# A helical minibinder against carboxyvinyl-carboxyphosphonate phosphorylmutase

The target was the enzyme carboxyvinyl-carboxyphosphonate phosphorylmutase, and the binder was a 63-residue protein with two helices.

Target sequence: MSRTVTEKRAAFKALHTSGCFVLPNPWDAGSARYLQTLGFQALATTSSGFAWSTGHADNTLPRNLILAHLRQIVEATDLPVNADFENGFGRDPAEVAESVRLAVDTGVAGLSIEDSTGNPAAPLFPVEVAVERISAARRAIDETGGETLLVGRAENFFAGSPDLDDTIARLKAYAAGGADCLYAPGIQTREQIEAVVAAVAPKPVNLLIGSTSAFTLHDVAALGVRRISVGGALARAAWGGFMQAAQSLAQGRFDGFAGAAPGSQLDELFRNRT

Starting binder: MTEYQKAVIDLLYAYFDFRRYLREQLADGSMTDAEVERQRKIMYANFEPIYERIKKEYKEKKQ

Predicted starting complex, target first:
Amino acid sequence: MSRTVTEKRAAFKALHTSGCFVLPNPWDAGSARYLQTLGFQALATTSSGFAWSTGHADNTLPRNLILAHLRQIVEATDLPVNADFENGFGRDPAEVAESVRLAVDTGVAGLSIEDSTGNPAAPLFPVEVAVERISAARRAIDETGGETLLVGRAENFFAGSPDLDDTIARLKAYAAGGADCLYAPGIQTREQIEAVVAAVAPKPVNLLIGSTSAFTLHDVAALGVRRISVGGALARAAWGGFMQAAQSLAQGRFDGFAGAAPGSQLDELFRNRT
Amino acid sequence: MTEYQKAVIDLLYAYFDFRRYLREQLADGSMTDAEVERQRKIMYANFEPIYERIKKEYKEKKQ
Repeated sequence: MSRTVTEKRAAFKALHTSGCFVLPNPWDAGSARYLQTLGFQALATTSSGFAWSTGHADNTLPRNLILAHLRQIVEATDLPVNADFENGFGRDPAEVAESVRLAVDTGVAGLSIEDSTGNPAAPLFPVEVAVERISAARRAIDETGGETLLVGRAENFFAGSPDLDDTIARLKAYAAGGADCLYAPGIQTREQIEAVVAAVAPKPVNLLIGSTSAFTLHDVAALGVRRISVGGALARAAWGGFMQAAQSLAQGRFDGFAGAAPGSQLDELFRNRT
Repeated sequence: MTEYQKAVIDLLYAYFDFRRYLREQLADGSMTDAEVERQRKIMYANFEPIYERIKKEYKEKKQ
């Protein structure tokens, strides 16, 4: 059943009011459609998975290609989509606002703005600047009708500065600045997760589980997490299978295809919505 | 906005402008991935001592 952008946005907001849901990350139309068949209620884009599929490293693609990718994923299924929108593709708050309006026009149900600069020498914006960028994103969304969910993303742990106190201070500032959902990728211990959830309550928190973990969905829900994403993990799983088969082929062998999905199964998947 | 904040922001804006340029050069084929990465490393090498000097100067004034 096809849903309008307005219906997708309403459904996505409703997912954030209670419970805990998994928010898997496709990197193309095919992966998005397959994930929909598994019963997931929403999807998130993955900038890394997309960049790899184009033959480039993460964080090297310009705004226009990212916007086209967002549109592709939104159009691939009737599920609401959360955009990984990096730091907002703008040097200053006015450019962030412009970029956010363009992202909203793709039909995404949510988008994240992170405080990373992309420079390891100065990895995070000063918190006051990051809040102005989040607030600019908030205002831009409100000008479009205000239905796209805004995620404020604190990059301390990914930046190699795992200062939980600063992370929490940032997330609280982003919540006050207009973020609807808060996200600190790289937190992983029960204590870290509980502290973040408590600090921004009652606003929802996203947890990234991007590698093998002993946590179950039930464990994470019990910690108060609202949504769980996996970043590039599914794309990396697909690349792992491809690379292994291709390496066998490069050695002159044809025995690497035993685990391959049957082509008839893939054709049937895309001919019919199941 | 303090003079420190202005100096940091000016430097970060120059970095973003150059990074945006590199992304466009990659996408339109004007630079290879290797050339983009080389240019990013050069920019980091030039950026870091300027940024550290700004931080040191303003920390000393605040103390």

The site lay mainly on target loops around residues 55–62, 86–91 and 117–126, bordered by the helical residues L65, E95, E128 and V129. All structures and changes in binding described here were predicted, and none was measured. Each round modified the running best and was compared with it. Substitution positions refer to the binder.

## The edges of the site and target R91

In round 1, D to E at position 33 and R to I at position 40 were predicted to be deleterious. Binder D33 had hydrogen-bonded to target H56, whereas the longer glutamate bonded to the backbone of target A57. Neither side chain at position 40 made steady contact. The shorter acid may suit H56 better, although the substitutions were not separated.

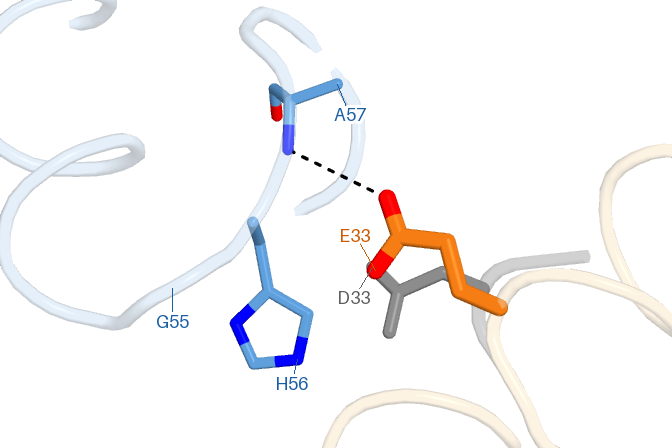
D to E at position 33 beside target G55, H56 and A57, with the old side chain gray, the new one orange and target residues blue. Each close-up shows one of several predicted models, with close polar atoms joined by dashes; some don't hold up in repeat predictions, and the text doesn't count them.

Round 2 combined D to N at position 17 with F to L at position 47, which was predicted to destabilize the complex greatly. The neutral amide gave up a salt bridge and only grazed target R91. Leucine lacked the phenyl ring's packing against target N119, A121 and A122, and binder Y44 also lost its contact with N119.

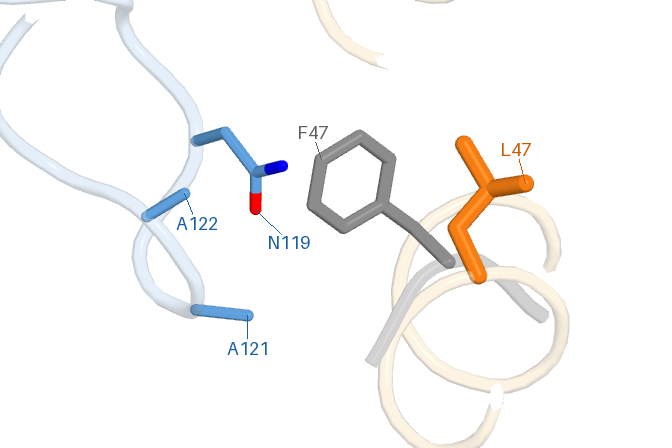
F to L at position 47 near target N119, A121 and A122.

Round 3 introduced I to L at position 9 and A to G at position 27. The pair was predicted to be beneficial and entered the running best. Leucine, like isoleucine, packed against target V129. Alanine had rested on target P62, while glycine only brushed P62 and L65, and binder L12 lost contact with target F125. These contacts did not explain the gain.

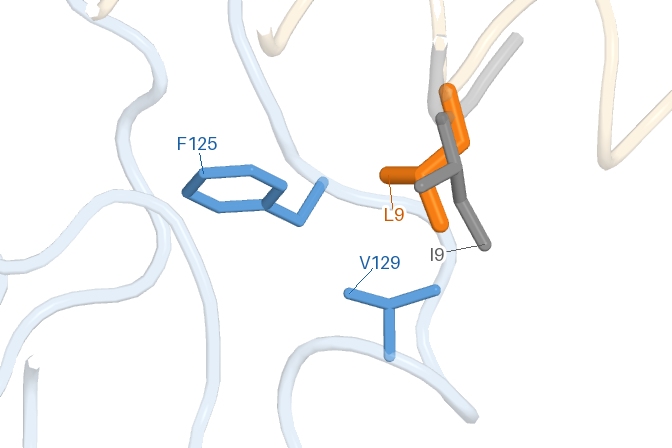
I to L at position 9 near target F125 and V129.

## The charged face of the first helix and its aromatic neighbors

R to F at position 23 and Y to L at position 44, in round 4, were predicted to be severely damaging, and no reliable binding mode emerged. Binder R23 had formed a salt bridge with target E86, hydrogen-bonded to the backbone of N59 and L61, and lain along target residues 59–62. Binder Y44 had bonded to the backbone of target G118 and packed against N119 and P120. Neither replacement side chain could supply those polar interactions.

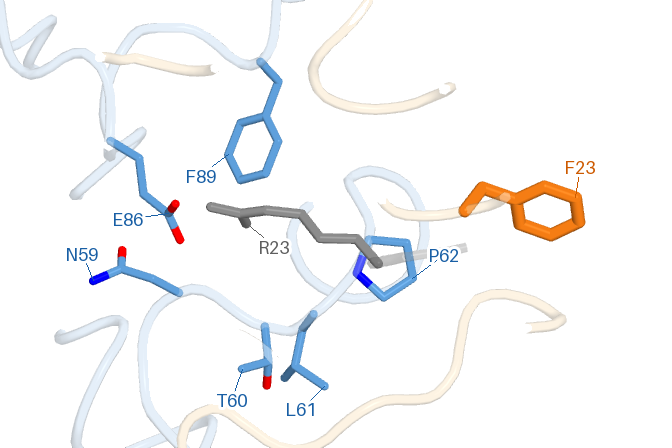
R to F at position 23, laid onto the earlier pose, near target N59–P62, E86 and F89.

A large destabilization was also predicted in round 5, for D to Q at position 17 with R to L at position 19. The variant could not be placed with confidence. Glutamine removed the charge that had paired with target R91, while binder R19 had only skimmed target N59, T117 and G118. The lost salt bridge was a plausible cause, though both substitutions may have contributed.

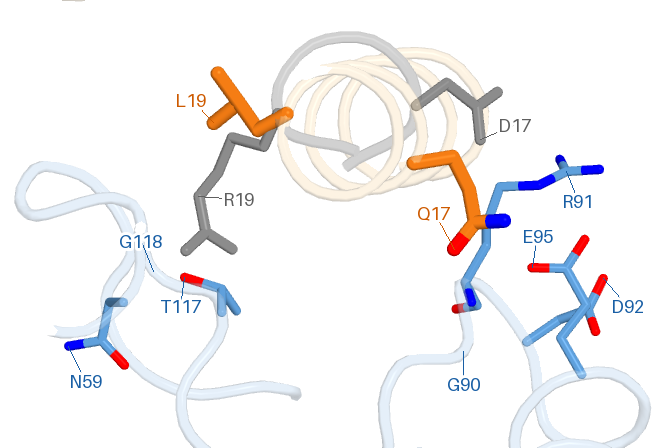
D to Q at position 17 and R to L at position 19, laid onto the earlier pose, near target N59, R91, E95, T117 and G118.

Round 6 paired L to M at position 9 with E to R at position 24; this was predicted to be neutral and was not retained. Methionine reached beyond target V129 to F125 and P126, while binder E48 lost contact with target A121. Position 24 remained at the fringe of target P62, which may explain why a charge reversal could be accommodated.

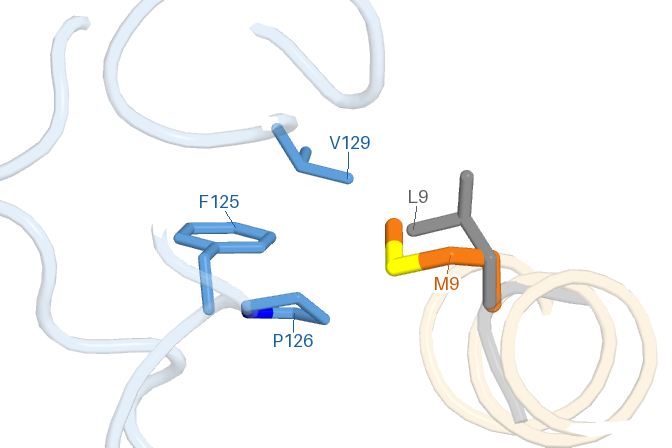
L to M at position 9 near target F125, P126 and V129.

Made alone in round 7, D to A at position 17 was predicted to be deleterious. Alanine lost the salt bridge to target R91 and made no steady contact in its place. With the asparagine and glutamine variants, this suggested that the position needed a negative charge.

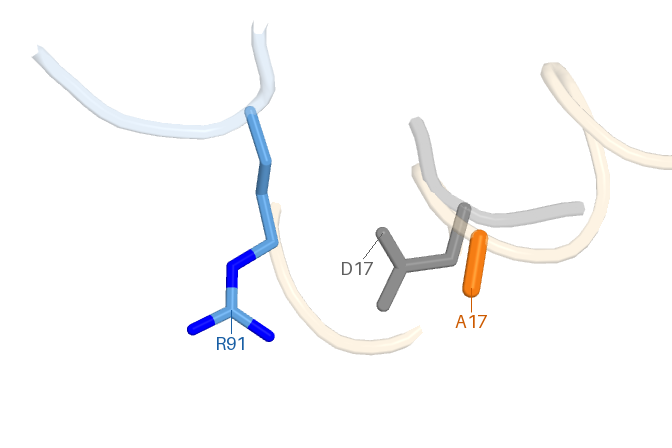
D to A at position 17 beside target R91.

In round 8, Y to P at position 44 was predicted to be highly damaging, leaving the pose uncertain. The aromatic ring that had lain against target N119 and P120 was gone, as was the hydroxyl bonded to G118. Proline may also have distorted the binder's second helix.

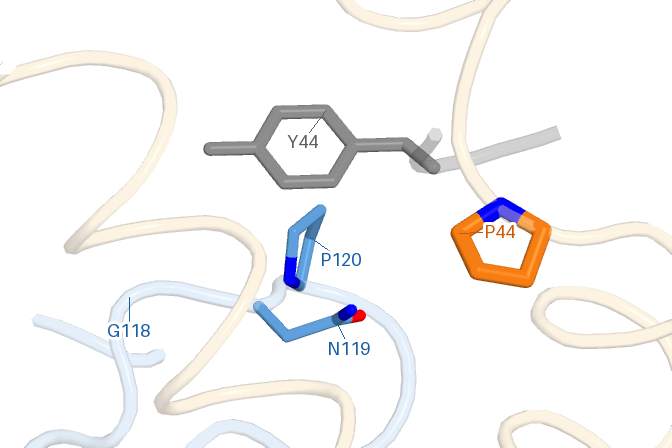
Y to P at position 44, laid onto the earlier pose, near target G118, N119 and P120.

L to I at position 12 and Y to S at position 13 were predicted to destabilize the complex in round 9. Isoleucine kept the contact with target T117 and added A122 and F125. Serine still touched target R91 but lacked tyrosine's reach to D92, and binder E48 lost target A121. The added packing may not have compensated for the missing ring.

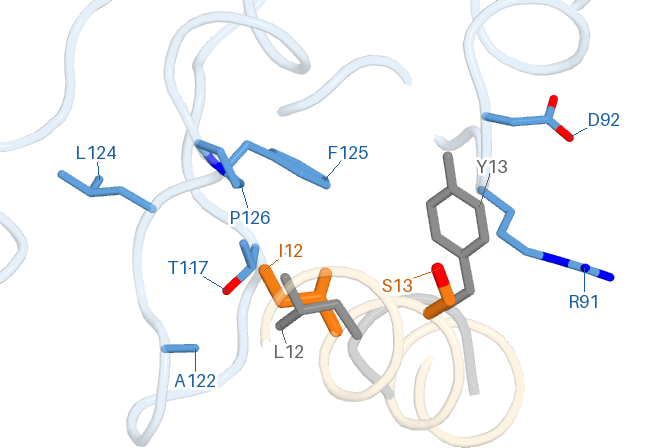
L to I at position 12 and Y to S at position 13 near target R91, D92, T117, A122 and F125.

Round 10 brought Y to F at position 44 and F to M at position 47, together predicted to be deleterious. Without the hydroxyl, binder F44 lost the bond to target G118 and packed only against P120. Methionine scarcely reached target N119 and left A121 and A122, although binder L12 regained target F125. Broad aromatic side chains appeared to suit this loop.

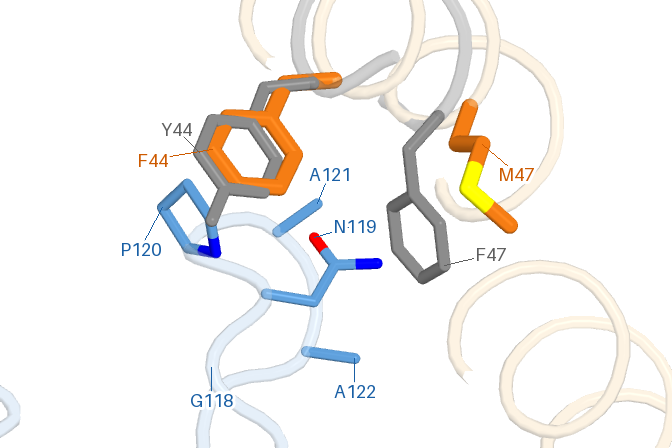
Y to F at position 44 and F to M at position 47 along target G118–A122.

For R to F at position 20, in round 11, the prediction was a large destabilization, with no dependable pose. Binder R20 had formed a salt bridge with target E95 while lying close to the like charge of target R91. That attraction probably outweighed the repulsion, although the rigid ring may also have fitted poorly.

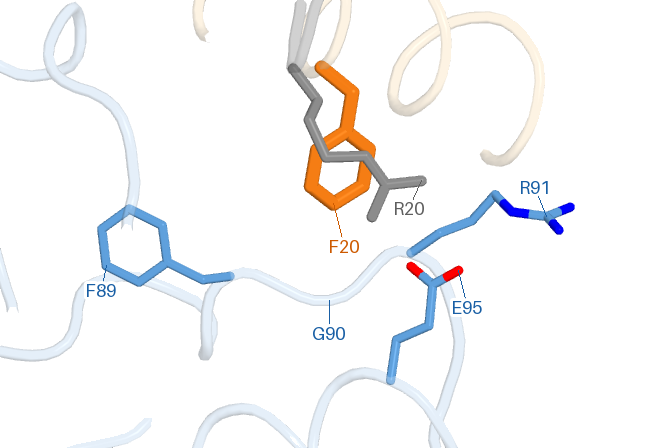
R to F at position 20, laid onto the earlier pose, near target F89–R91 and E95.

## The target loop around N119 and the binder's termini

In round 12, L to S at position 12 was predicted to stabilize the complex, and it joined the running best. Serine preserved the packing against target T117 and added a hydrogen bond to N119, suggesting that a small hydroxyl side chain suited this polar loop. Binder M1 also settled against target P126, E128 and V129. The gain came even though binder Y13 lost target D92, and binder Y44 lost both its bond to G118 and its packing against N119.

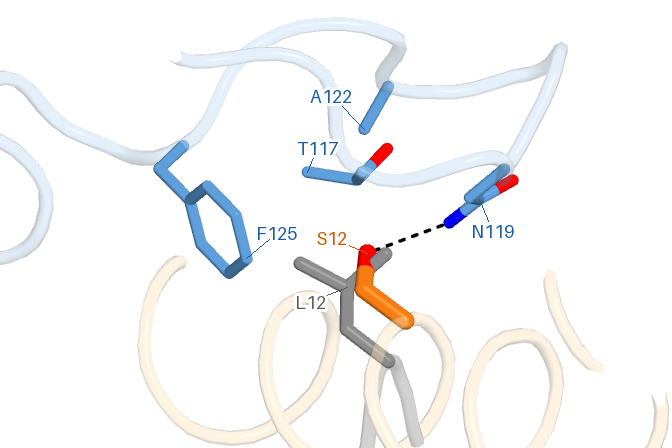
L to S at position 12 near target T117, N119, A122 and F125.

Round 13, S to D at position 12, was predicted to be damaging. Aspartate lost serine's hydrogen bond and made only glancing contact with target T117, N119 and A122. Binder Y51 bonded to N119 instead, but binder M1 lost target P126 and E128, and binder Y15 lost G118. Polarity alone seemed insufficient, perhaps because a carboxylate cannot donate a hydrogen bond and is costly to desolvate.

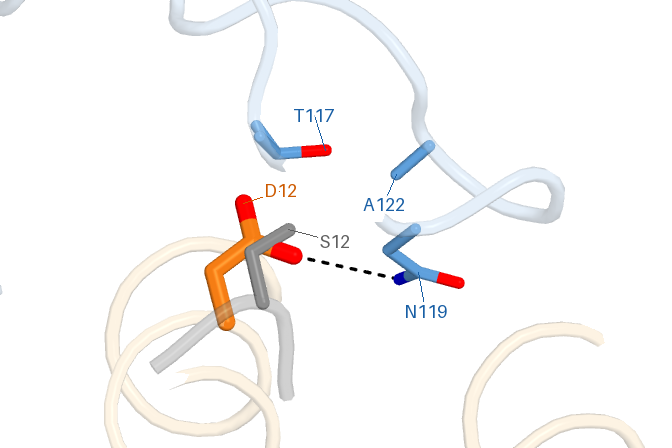
S to D at position 12 near target T117, N119 and A122.

K to S at position 62 was predicted to be neutral in round 14 and was not carried forward. Neither side chain, near the binder's C terminus, made steady contact with the target.

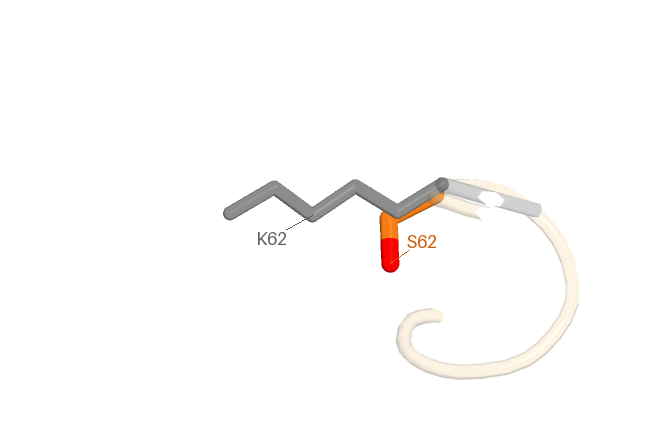
K to S at position 62, with no target residue close enough to be drawn.

## The target loop from H56 to P62

Round 15 combined R to M at position 23 with L to N at position 26 and was predicted to be strongly deleterious. Methionine still packed against target T60, L61 and P62, but lost arginine's backbone hydrogen bonds and its salt bridge to E86. Asparagine exchanged leucine's packing on target H56 and T60 for a hydrogen bond to H56, and binder D33 gained a bond to the backbone of target A57. The new bonds apparently could not offset the losses.

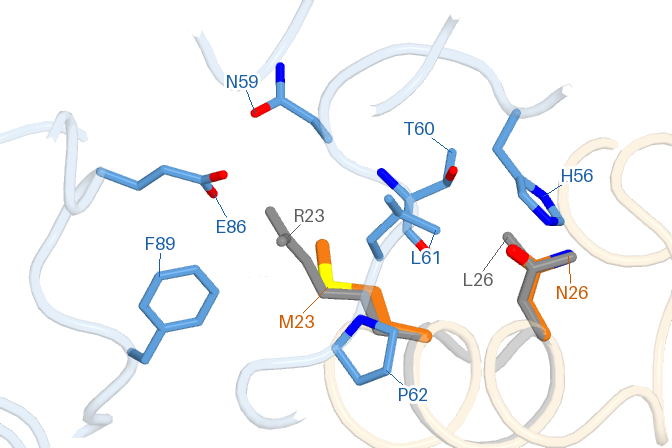
R to M at position 23 and L to N at position 26 near target H56, N59–P62, E86 and F89.

In round 16, G to L at position 27 was predicted to destabilize the complex greatly. Leucine packed against target P62, which glycine had merely brushed. Since both alanine and glycine had been accommodated, the larger side chain may have crowded the approach to this loop.

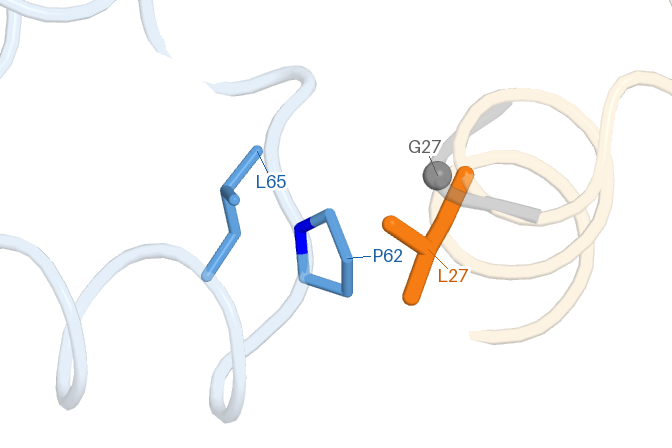
G to L at position 27 near target P62 and L65.

## The complex and the target's preferences

The best design overall came from round 12 and carried I to L at position 9, L to S at position 12 and A to G at position 27. It was predicted to be far more favorable than the starting binder, and its interface was modelled with confidence.

Final binder: MTEYQKAVLDLSYAYFDFRRYLREQLGDGSMTDAEVERQRKIMYANFEPIYERIKKEYKEKKQ

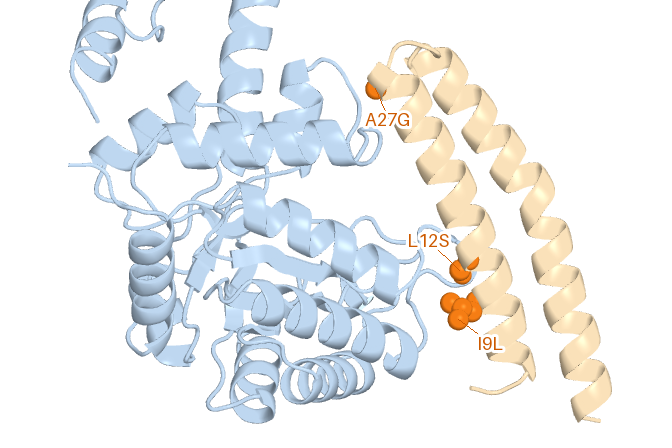
The whole final complex, with the target pale blue, the binder pale orange and side chains that differ from the start as orange spheres.

The predictions favored complementary charges along the binder's first helix: aspartate at position 17 for target R91, arginine at 20 for E95, and arginine at 23 for E86 and the nearby backbone. They also favored a small, neutral hydrogen-bonding residue at position 12 beside target N119, and minimal bulk at 27 beside P62. Tyrosine at 44 suited target P120, and either leucine or methionine at 9 suited the patch around F125 and V129.

Support for keeping binder Y13, R23, L26, D33 and F47 came from paired substitutions and was less direct, and F47 made no steady contact in the final complex. The predictions argued against removing the salt-bridging charges, or placing an acid at position 12, a bulky residue at 27 or proline at 44.